# Designing a nanobody against a Micrococcales nucleotidyltransferase family protein

The target is a nucleotidyltransferase family protein from Micrococcales: MGTVTRQSESLRAAIACHRDALDAILARYAATNPRIFGSVARGDATPDSDIDLMVDLLPRRGNELLRVSGIAEELSEVLGTRVDVVTASLLRGEVSSTALADLVRV

The starting nanobody, numbered sequentially rather than by an antibody scheme, is: QVQLQESGGGLVQPGGSLRLSCAASGSVSKFYIMGWYRQAPGKQREPVAISLSERILLYAEPVKGRFTISRDNAQNKVYLQMNSLKPEDTAVYYCWLIQVRTEDLSWGQGTQVTVSS

The predicted pose of the binder on its target:
């Protein structure tokens, strides 16, 4: 691994500085176990890079796609940088047909 | 209120390709989920592909490897590149959008895709 970029250090510091807000947001969405991955975690983020966050979702607390998107929206506003939020199954492309279908109301 | 306009449907032979476009206008918030649904004659509507963001893209199993969703947040557009089309892909394809904060759902009017010899 090469030298950690200034942007990576800045984004890591911003996350640490706002940890209480992050925890509060996750609690409202019944999410736990936040962990950074991607370019910020590798240390090679650039000014155009997103923050990539993985979370676990407690079961039966609402549609997982809306929950991860809601967390992403609120964290992006807090941190001033785009945040993408996934679960391990979403990152693998493993989303149930029920979760997909429940997004839309007919 | 958000309005959605689809384009790009048509008639194509098996193995062919089509590219659908959907443009969102009106009171579009910064954070929204966009995607495509389809409904074949006599069948229930089913999800095809969903864009949670420009980078988080999800596909239904029947279309994985053949269809590609992409999204242009600057223009509030979503695209569906459909390759290796099969007769089973014949359907009306609907664009949809959910605004994350309000959970308000909008649908397009649909565009017909017909895959036939």
């Amino acid at each position: 691994m090469g030298t950690v970029t200034r942007q990576s250090e800045s984004l890591r510091a911003a996350i640490a500085c706002h940890r209480d807000a992050l925890d509060a947001i996750l609690a409202r969405y019944a999410a736990t176990n936040p962990r950074i991955f991607g370019s910020v975690a590798r240390g090679d983020a650039t000014p155009d890079s997103d923050i990539d966050l993985m979370v676990d979702l407690l079961p039966r607390r609402g549609n997982e796609l809306l929950r991860v998107s809601g967390i992403a929206e609120e964290l992006s506003e807090v941190l001033g940088t785009r945040v993408d939020v996934v679960t391990a199954s979403l990152l693998r492309g493993e989303v149930s047909s029920t979760a997909l279908a429940d997004l839309v109301r007919v | 209120q958000v309005q959605l306009q689809e384009s790009g449907g048509g008639l194509v032979q098996p193995g062919g390709s089509l590219r659908l476009s959907c443009a969102a206008s009106g009171s579009v918030s910064k954070f929204y989920i966009m995607g495509w649904y389809r409904q074949a004659p006599g069948k229930q509507r089913e999800p095809v592909a969903i864009s949670l963001s420009e980078r988080i893209l999800l596909y239904a199993e029947p279309v994985k490897g053949r269809f590609t969703i992409s999204r242009d947040n600057a223009q509030n557009k979503v695209y569906l590149q459909m390759n290796s089309l099969k007769p089973e892909d014949t359907a009306v394809y609907y664009c949809w959008l959910i605004q994350v904060r309000t959970e308000d759902l909008s649908w397009g009017q649909g565009t017909q895709v017909t895959v036939s010899s």

Every structure and binding outcome here is computed, and none is measured.

1. Would the binder hold the target more firmly with K30R in CDR1 and I98L and L105I in CDR3? K30 has no steady partner, while I98 rests on target L103 and L105 on target V104. No, it is predicted to hold about as firmly, so the starting design remains the baseline. L98 shifts to target L66 and I105 adds target V106, but CDR2 loses a hydrogen bond and a salt bridge, perhaps cancelling any gain.

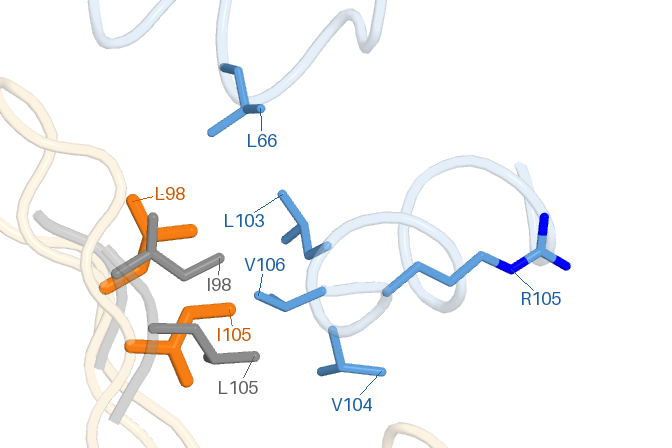
I98L and L105I near target L66, L103, V104 and V106, with old side chains gray, new ones orange and target residues blue. The close-ups each come from a single predicted structure, whose polar contacts are dashed; the text counts only contacts that most of the models share.

2. Suppose we swap in S53I and R55H in CDR2 and E103L in CDR3: is that an upgrade? S53 hydrogen-bonds to target D84, R55 forms salt bridges with target D50, D52 and D84, and E103 grazes target L66. No, it is a large predicted downgrade. No reliable complex emerges, plausibly because a short, mostly neutral histidine cannot replace arginine among the aspartates.

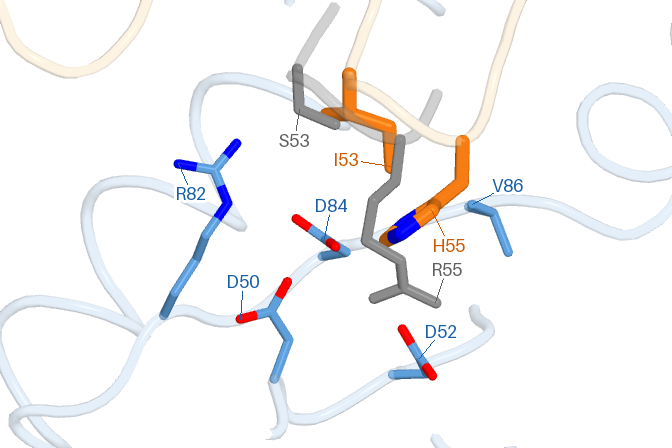
R55H and S53I near target D50, D52 and D84.

3. What happens to binding if I50L enters CDR2 and V100N and L105E enter CDR3? I50 touches target L100 and L103, V100 meets target S69, and L105 meets target V104. It is predicted to weaken greatly. N100 hydrogen-bonds to the target's S69 backbone, but L50 loses target L103 and E105 only skims the surface. Thinner packing on this hydrophobic helix is a likely cause.

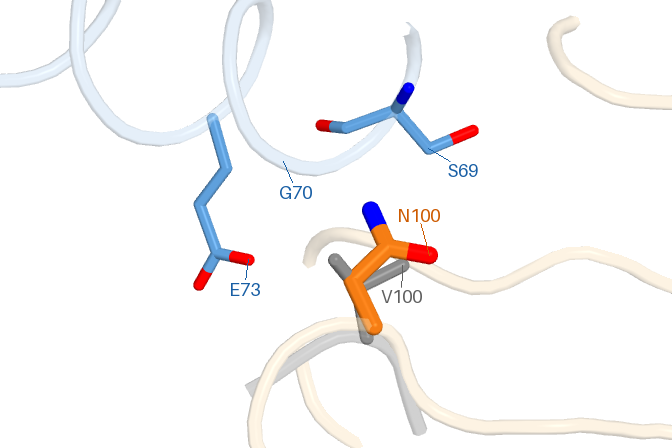
V100N near target S69, G70 and E73.

4. Do F31V in CDR1, I56L in CDR2 and L105Y leave binding better or worse? F31 lies against target E73 and S76, I56 against target D84 and V86, and L105 against target V104. Worse, by prediction. L56 keeps the same partners and Y105 bonds to the target's L103 backbone, but V31 loses target S76 and binder S53 loses its hydrogen bond. Valine may be too short for position 31.

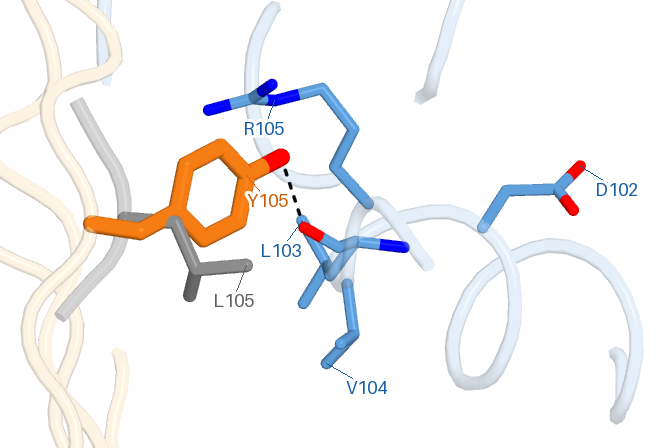
L105Y near target L103, V104 and R105.

5. Do I98F and R101Y, both in CDR3, affect binding? I98 contacts target L103, and R101 just brushes target E73. They seem to: predicted binding weakens sharply. With no trustworthy arrangement of the two proteins, contacts cannot explain why, though the rings may be too bulky.

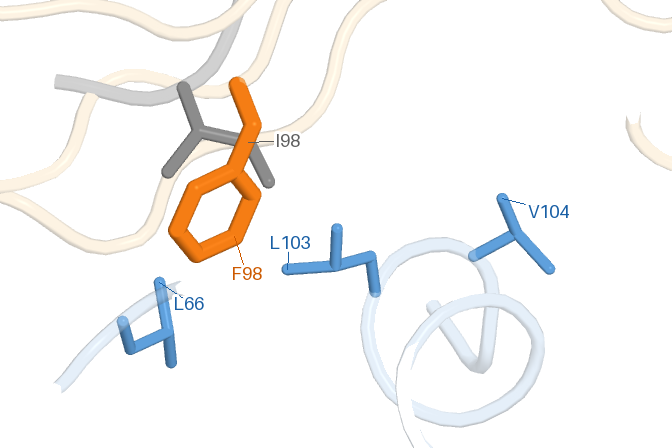
I98F near target L66, L103 and V104.

6. Would S53L, I56H and R101D give a firmer hold? S53 bonds to target D84, I56 covers target D84 and V86, and R101 lies at the edge of target E73. No, the modelled hold is far less firm. H56 now bonds to target D84 and L53 meets target S69, but D101 puts a negative charge beside target E73. That repulsion probably contributes.

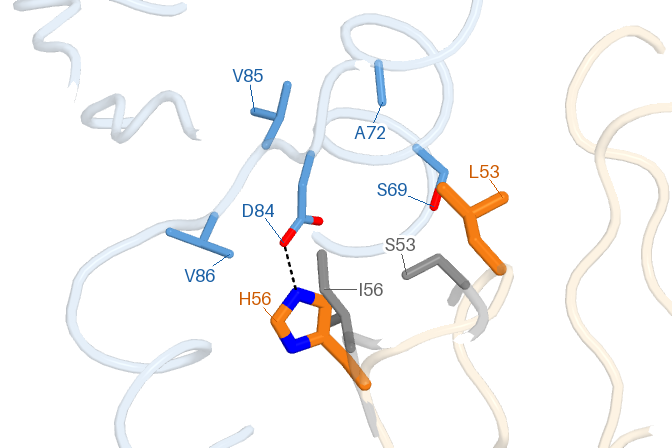
I56H and S53L near target S69, D84 and V86.

7. Suppose F31Y and I33L go into CDR1 and L52V into CDR2: is that an upgrade? F31 touches target E73 and S76, I33 target S69, and L52 target L65. Yes, it is a predicted upgrade and becomes the baseline. Y31 adds target A72 and a hydrogen bond to the target's V83 backbone, L33 moves to target L103, and V52 keeps target L65. Tyrosine may help by retaining the ring while adding a hydroxyl, although this step does not isolate it.

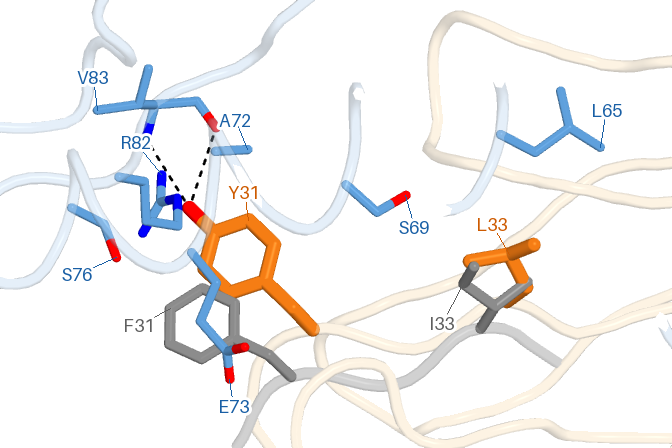
F31Y and I33L near target S69, A72, E73, S76 and V83.

8. What happens if Y31S, R101I and the CDR2 substitution L58F are introduced? Y31 spans the target's A72 helix and V83 strand, R101 grazes target E73, and L58 nestles among target L65, L90, G93 and V95. Binding is expected to weaken greatly. S31 retains only target E73, now with a hydrogen bond, F58 loses target L90, and I101 makes little contact. The lost packing probably outweighs a new salt bridge from binder K30 to target E77.

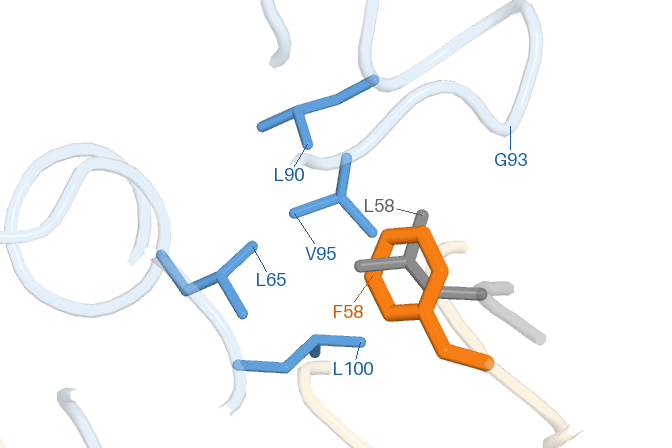
L58F near target L65, L90, G93 and V95.

9. Is binding better or worse with R55S, I98V and E103D? R55 pairs with target D52 and D84 and leans on target F37 and L91, while I98 and E103 touch target V106. Far worse, in the prediction. S55 manages only a hydrogen bond to target D84, and V98 and D103 hardly reach the target. All three side chains shrink, and losing arginine's charge seems especially costly.

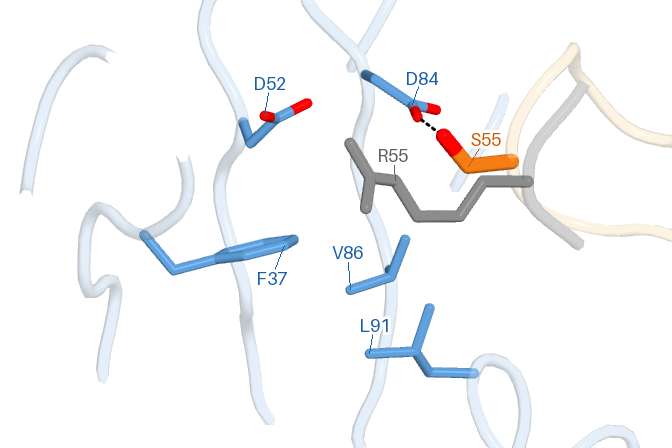
R55S near target F37, D52, D84 and L91.

10. Do K30R, L33K and R55G affect binding? K30 brushes target R82, L33 rests on target L103, and R55 bridges target D52 and D84. Apparently so: computed binding falls steeply. No dependable complex is found, but glycine cannot form those salt bridges, and lysine brings charge to a hydrophobic contact, so either could be responsible.

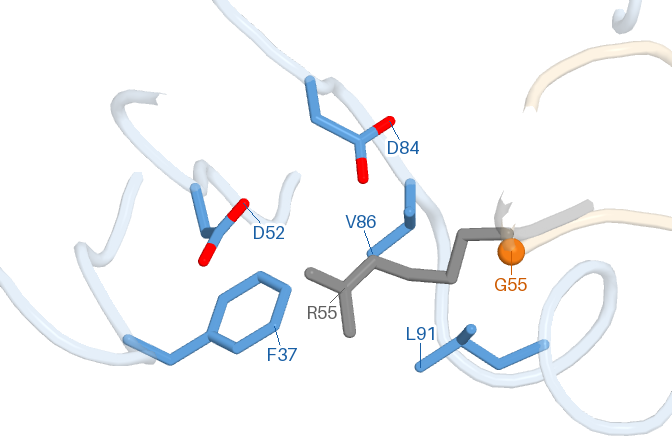
R55G, laid onto the earlier design's pose, near target F37, D52 and D84.

11. Would the binder grip more firmly with L33F, I56W and L105I? L33 meets target L103, I56 meets target V86 and L90, and L105 meets target V104. No, less firmly, according to the prediction. Both new rings reach target L65 and its neighbours, and I105 moves to target V106, but binder Y31 loses its backbone hydrogen bond and binder R55 leaves target F37. The added bulk may nudge these anchors out of place.

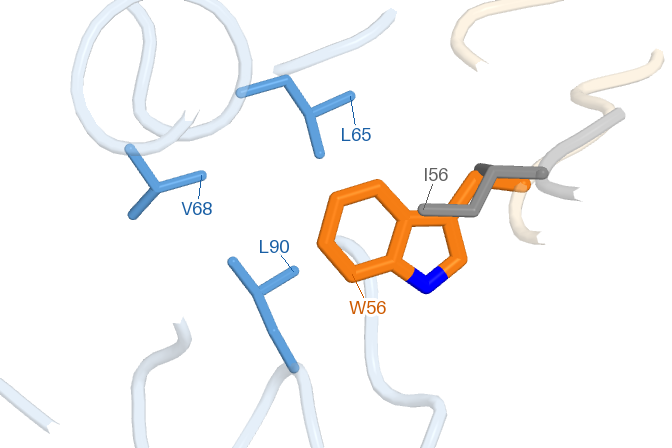
I56W near target L65, V68 and L90, with the old binder laid onto the new pose.

12. Suppose we swap in Y31F, S53F and R55S: is that an upgrade? Y31 bonds to the target's V83 backbone, S53 now only grazes target D84, and R55 holds target D52 and D84. No, it is a large predicted downgrade. F31 keeps the packing without the bond, F53 rests on target A72 and D84, and S55 has no stable partner. Extra aromatic surface apparently cannot replace the polar links.

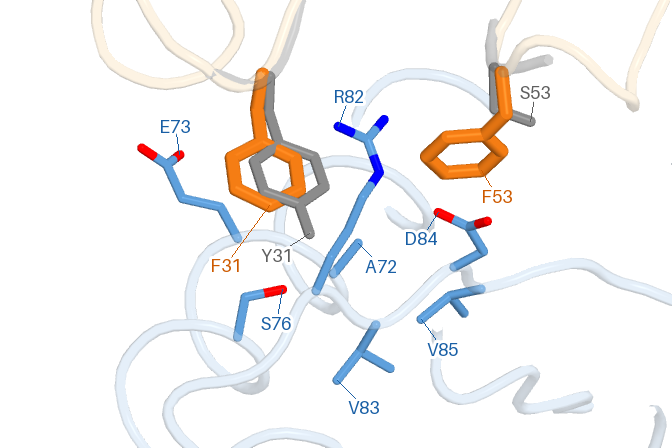
Y31F and S53F near target A72, E73, S76, V83 and D84.

13. What becomes of binding with K30R, Y31F and L33I? K30 skims target R82, Y31 covers the target's A72 helix and bonds to its V83, and L33 touches target L103. It is predicted to weaken. I33 adds target L65 and F31 adds target R82, but the hydrogen bond disappears, and R30 sits close to the similarly charged target R82. Both the missing hydroxyl and repulsion are plausible causes.

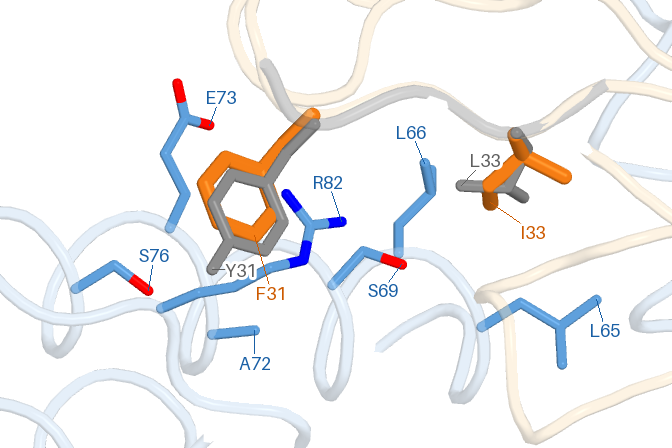
Y31F and L33I near target L65, A72, E73, S76 and R82.

14. Do Y31L and L58T leave binding better or worse than the baseline? Y31 engages target A72, E73, S76 and V83, and L58 contacts target L65, L90, G93 and V95. Much worse, as modelled. The binder finds no convincing placement, perhaps because it gives up an aromatic anchor and hydrophobic bulk together.

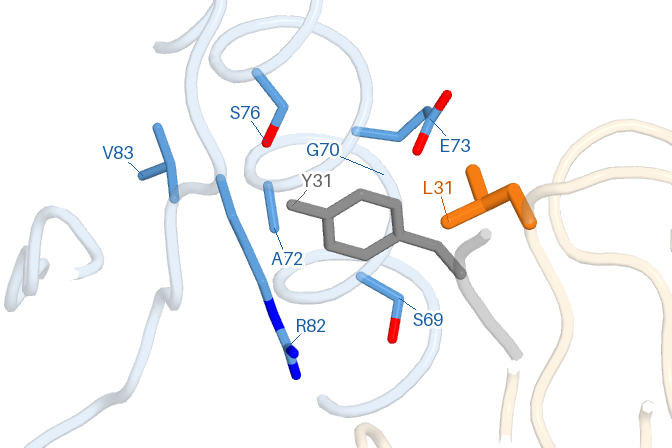
Y31L near target A72, E73, S76 and V83.

15. Do I98L and L105I on their own affect binding? I98 currently touches target V106, and L105 target V104. They seem to: predicted binding improves, and both join the baseline. L98 reaches target L66 and I105 spreads across target V104, R105 and V106, suggesting a better fit at unchanged size. The pair brings no gain in step 1, but that step includes K30R and has another baseline, and either difference could matter.

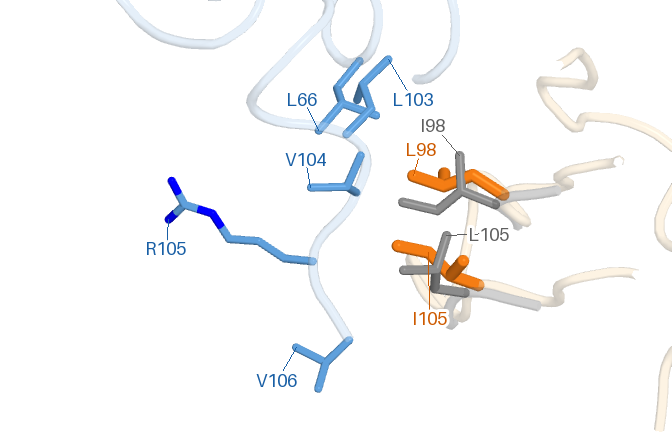
L105I and I98L near target L66, V104, R105 and V106.

16. Would Y31V, I50N and I56H make the hold firmer? Y31 now touches target R82 as well as its earlier partners, I50 rests on target L100, and I56 on target V86 and L90. No, the predicted hold is far weaker. No credible complex appears, possibly because the ring is gone and two hydrophobic contacts turn polar.

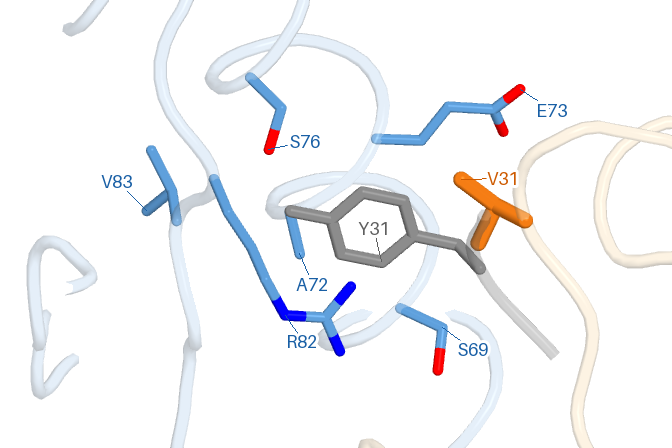
Y31V near target A72, E73, S76, R82 and V83.

17. Suppose Y31W is swapped in with L57E and L58F in CDR2: is that an upgrade? Y31 links the target's A72 helix to its V83 backbone, L57 brushes target G93, and L58 touches target L65, L90, G93, V95 and L100. No, it is a steep computed downgrade. W31 loses target A72 and the backbone bond, E57 has no lasting contact, and F58 keeps only target V95 and L100. The larger side chains seem to fit less well.

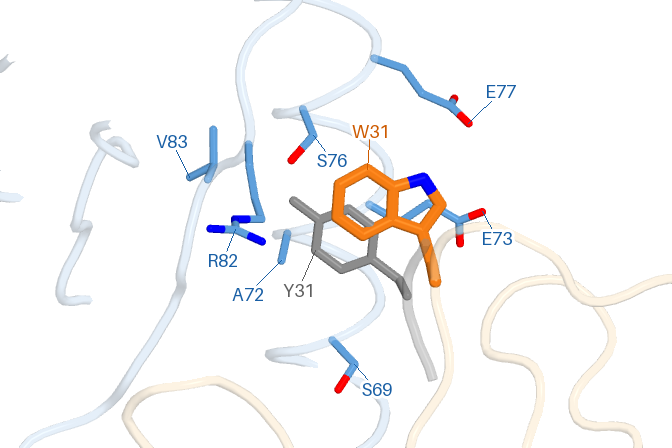
Y31W near target A72, E73, S76, R82 and V83.

18. What happens if L58I and Y59N enter CDR2 along with R101K? L58 fills the patch around target V95, Y59 grazes target L100, and R101 lies against target E73. Binding is predicted to improve, and all three enter the baseline. I58 keeps target G93, V95 and L100 while leaving L65 and L90, N59 remains peripheral, and K101 adds a salt bridge to target E77. Binder L33 and I50 also regain target L103. The charge pair and restored packing may both contribute.

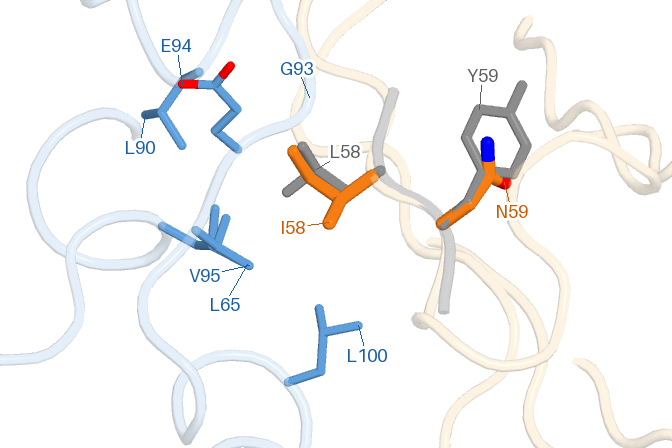
L58I and Y59N near target G93, V95 and L100.

19. Is binding better or worse with Y31L and the CDR3 substitution W96Y? Y31 contacts target A72, E73, S76, R82 and V83, and W96 rests on target L103. Worse, by prediction. Y96 bonds to the target's L103 backbone and touches its V104, but L31 keeps only target A72 and E73. Losing tyrosine's reach and hydroxyl is a likely cause, though W96Y may share the blame.

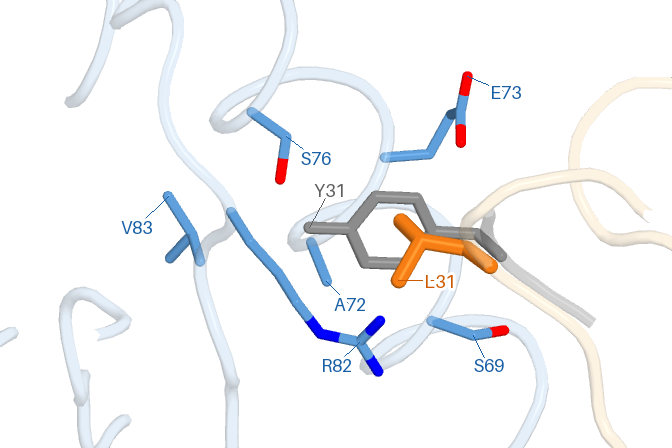
Y31L near target A72, E73, S76, R82 and V83.

The best design comes from step 18 and is predicted to bind far better than the start, with a confidently modelled interface. It carries F31Y, I33L, L52V, L58I, Y59N, I98L, R101K and L105I: QVQLQESGGGLVQPGGSLRLSCAASGSVSKYYLMGWYRQAPGKQREPVAISVSERILINAEPVKGRFTISRDNAQNKVYLQMNSLKPEDTAVYYCWLLQVKTEDISWGQGTQVTVSS

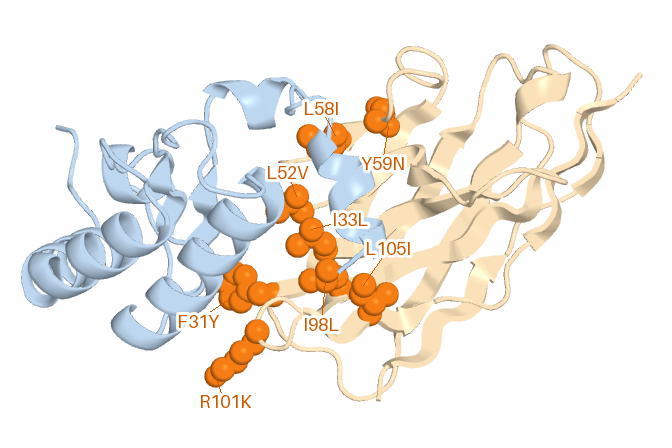
The final complex, with the target pale blue, the binder pale orange and side chains that differ from the start as orange spheres.

The predictions favor two anchors on the binder. Tyrosine at 31 lays its ring on the target's A72, E73 and S76 while bonding to the V83 backbone. Arginine at 55 pairs with target D52 and D84 and leans on target F37 and L91. Every variant replacing either fares worse, although always alongside other substitutions.

Around these anchors, the predictions favor medium-sized aliphatic side chains. Binder L33 and I50 meet the target helix bearing L100 and L103, binder V52 and L98 meet target L65 and L66, and binder I56 and I58 cover target V86, L90 and V95. Binder Y37, P47, W96 and V100 add further packing, and isoleucine at 105 is favored together with L98. Lysine at 101 suits the target's acidic E73 and E77.

The predictions argue against aromatic bulk at binder positions 33, 56, 58 and 98, large hydrophobic residues at 53, and polar residues at the hydrophobic contacts. They also discourage an acid at 101 and arginine at 30, each of which can end up beside a like charge. Because the substitutions come in groups, these preferences are inferences, but the predicted gains come mostly from small changes in shape and chemistry that leave both anchors in place.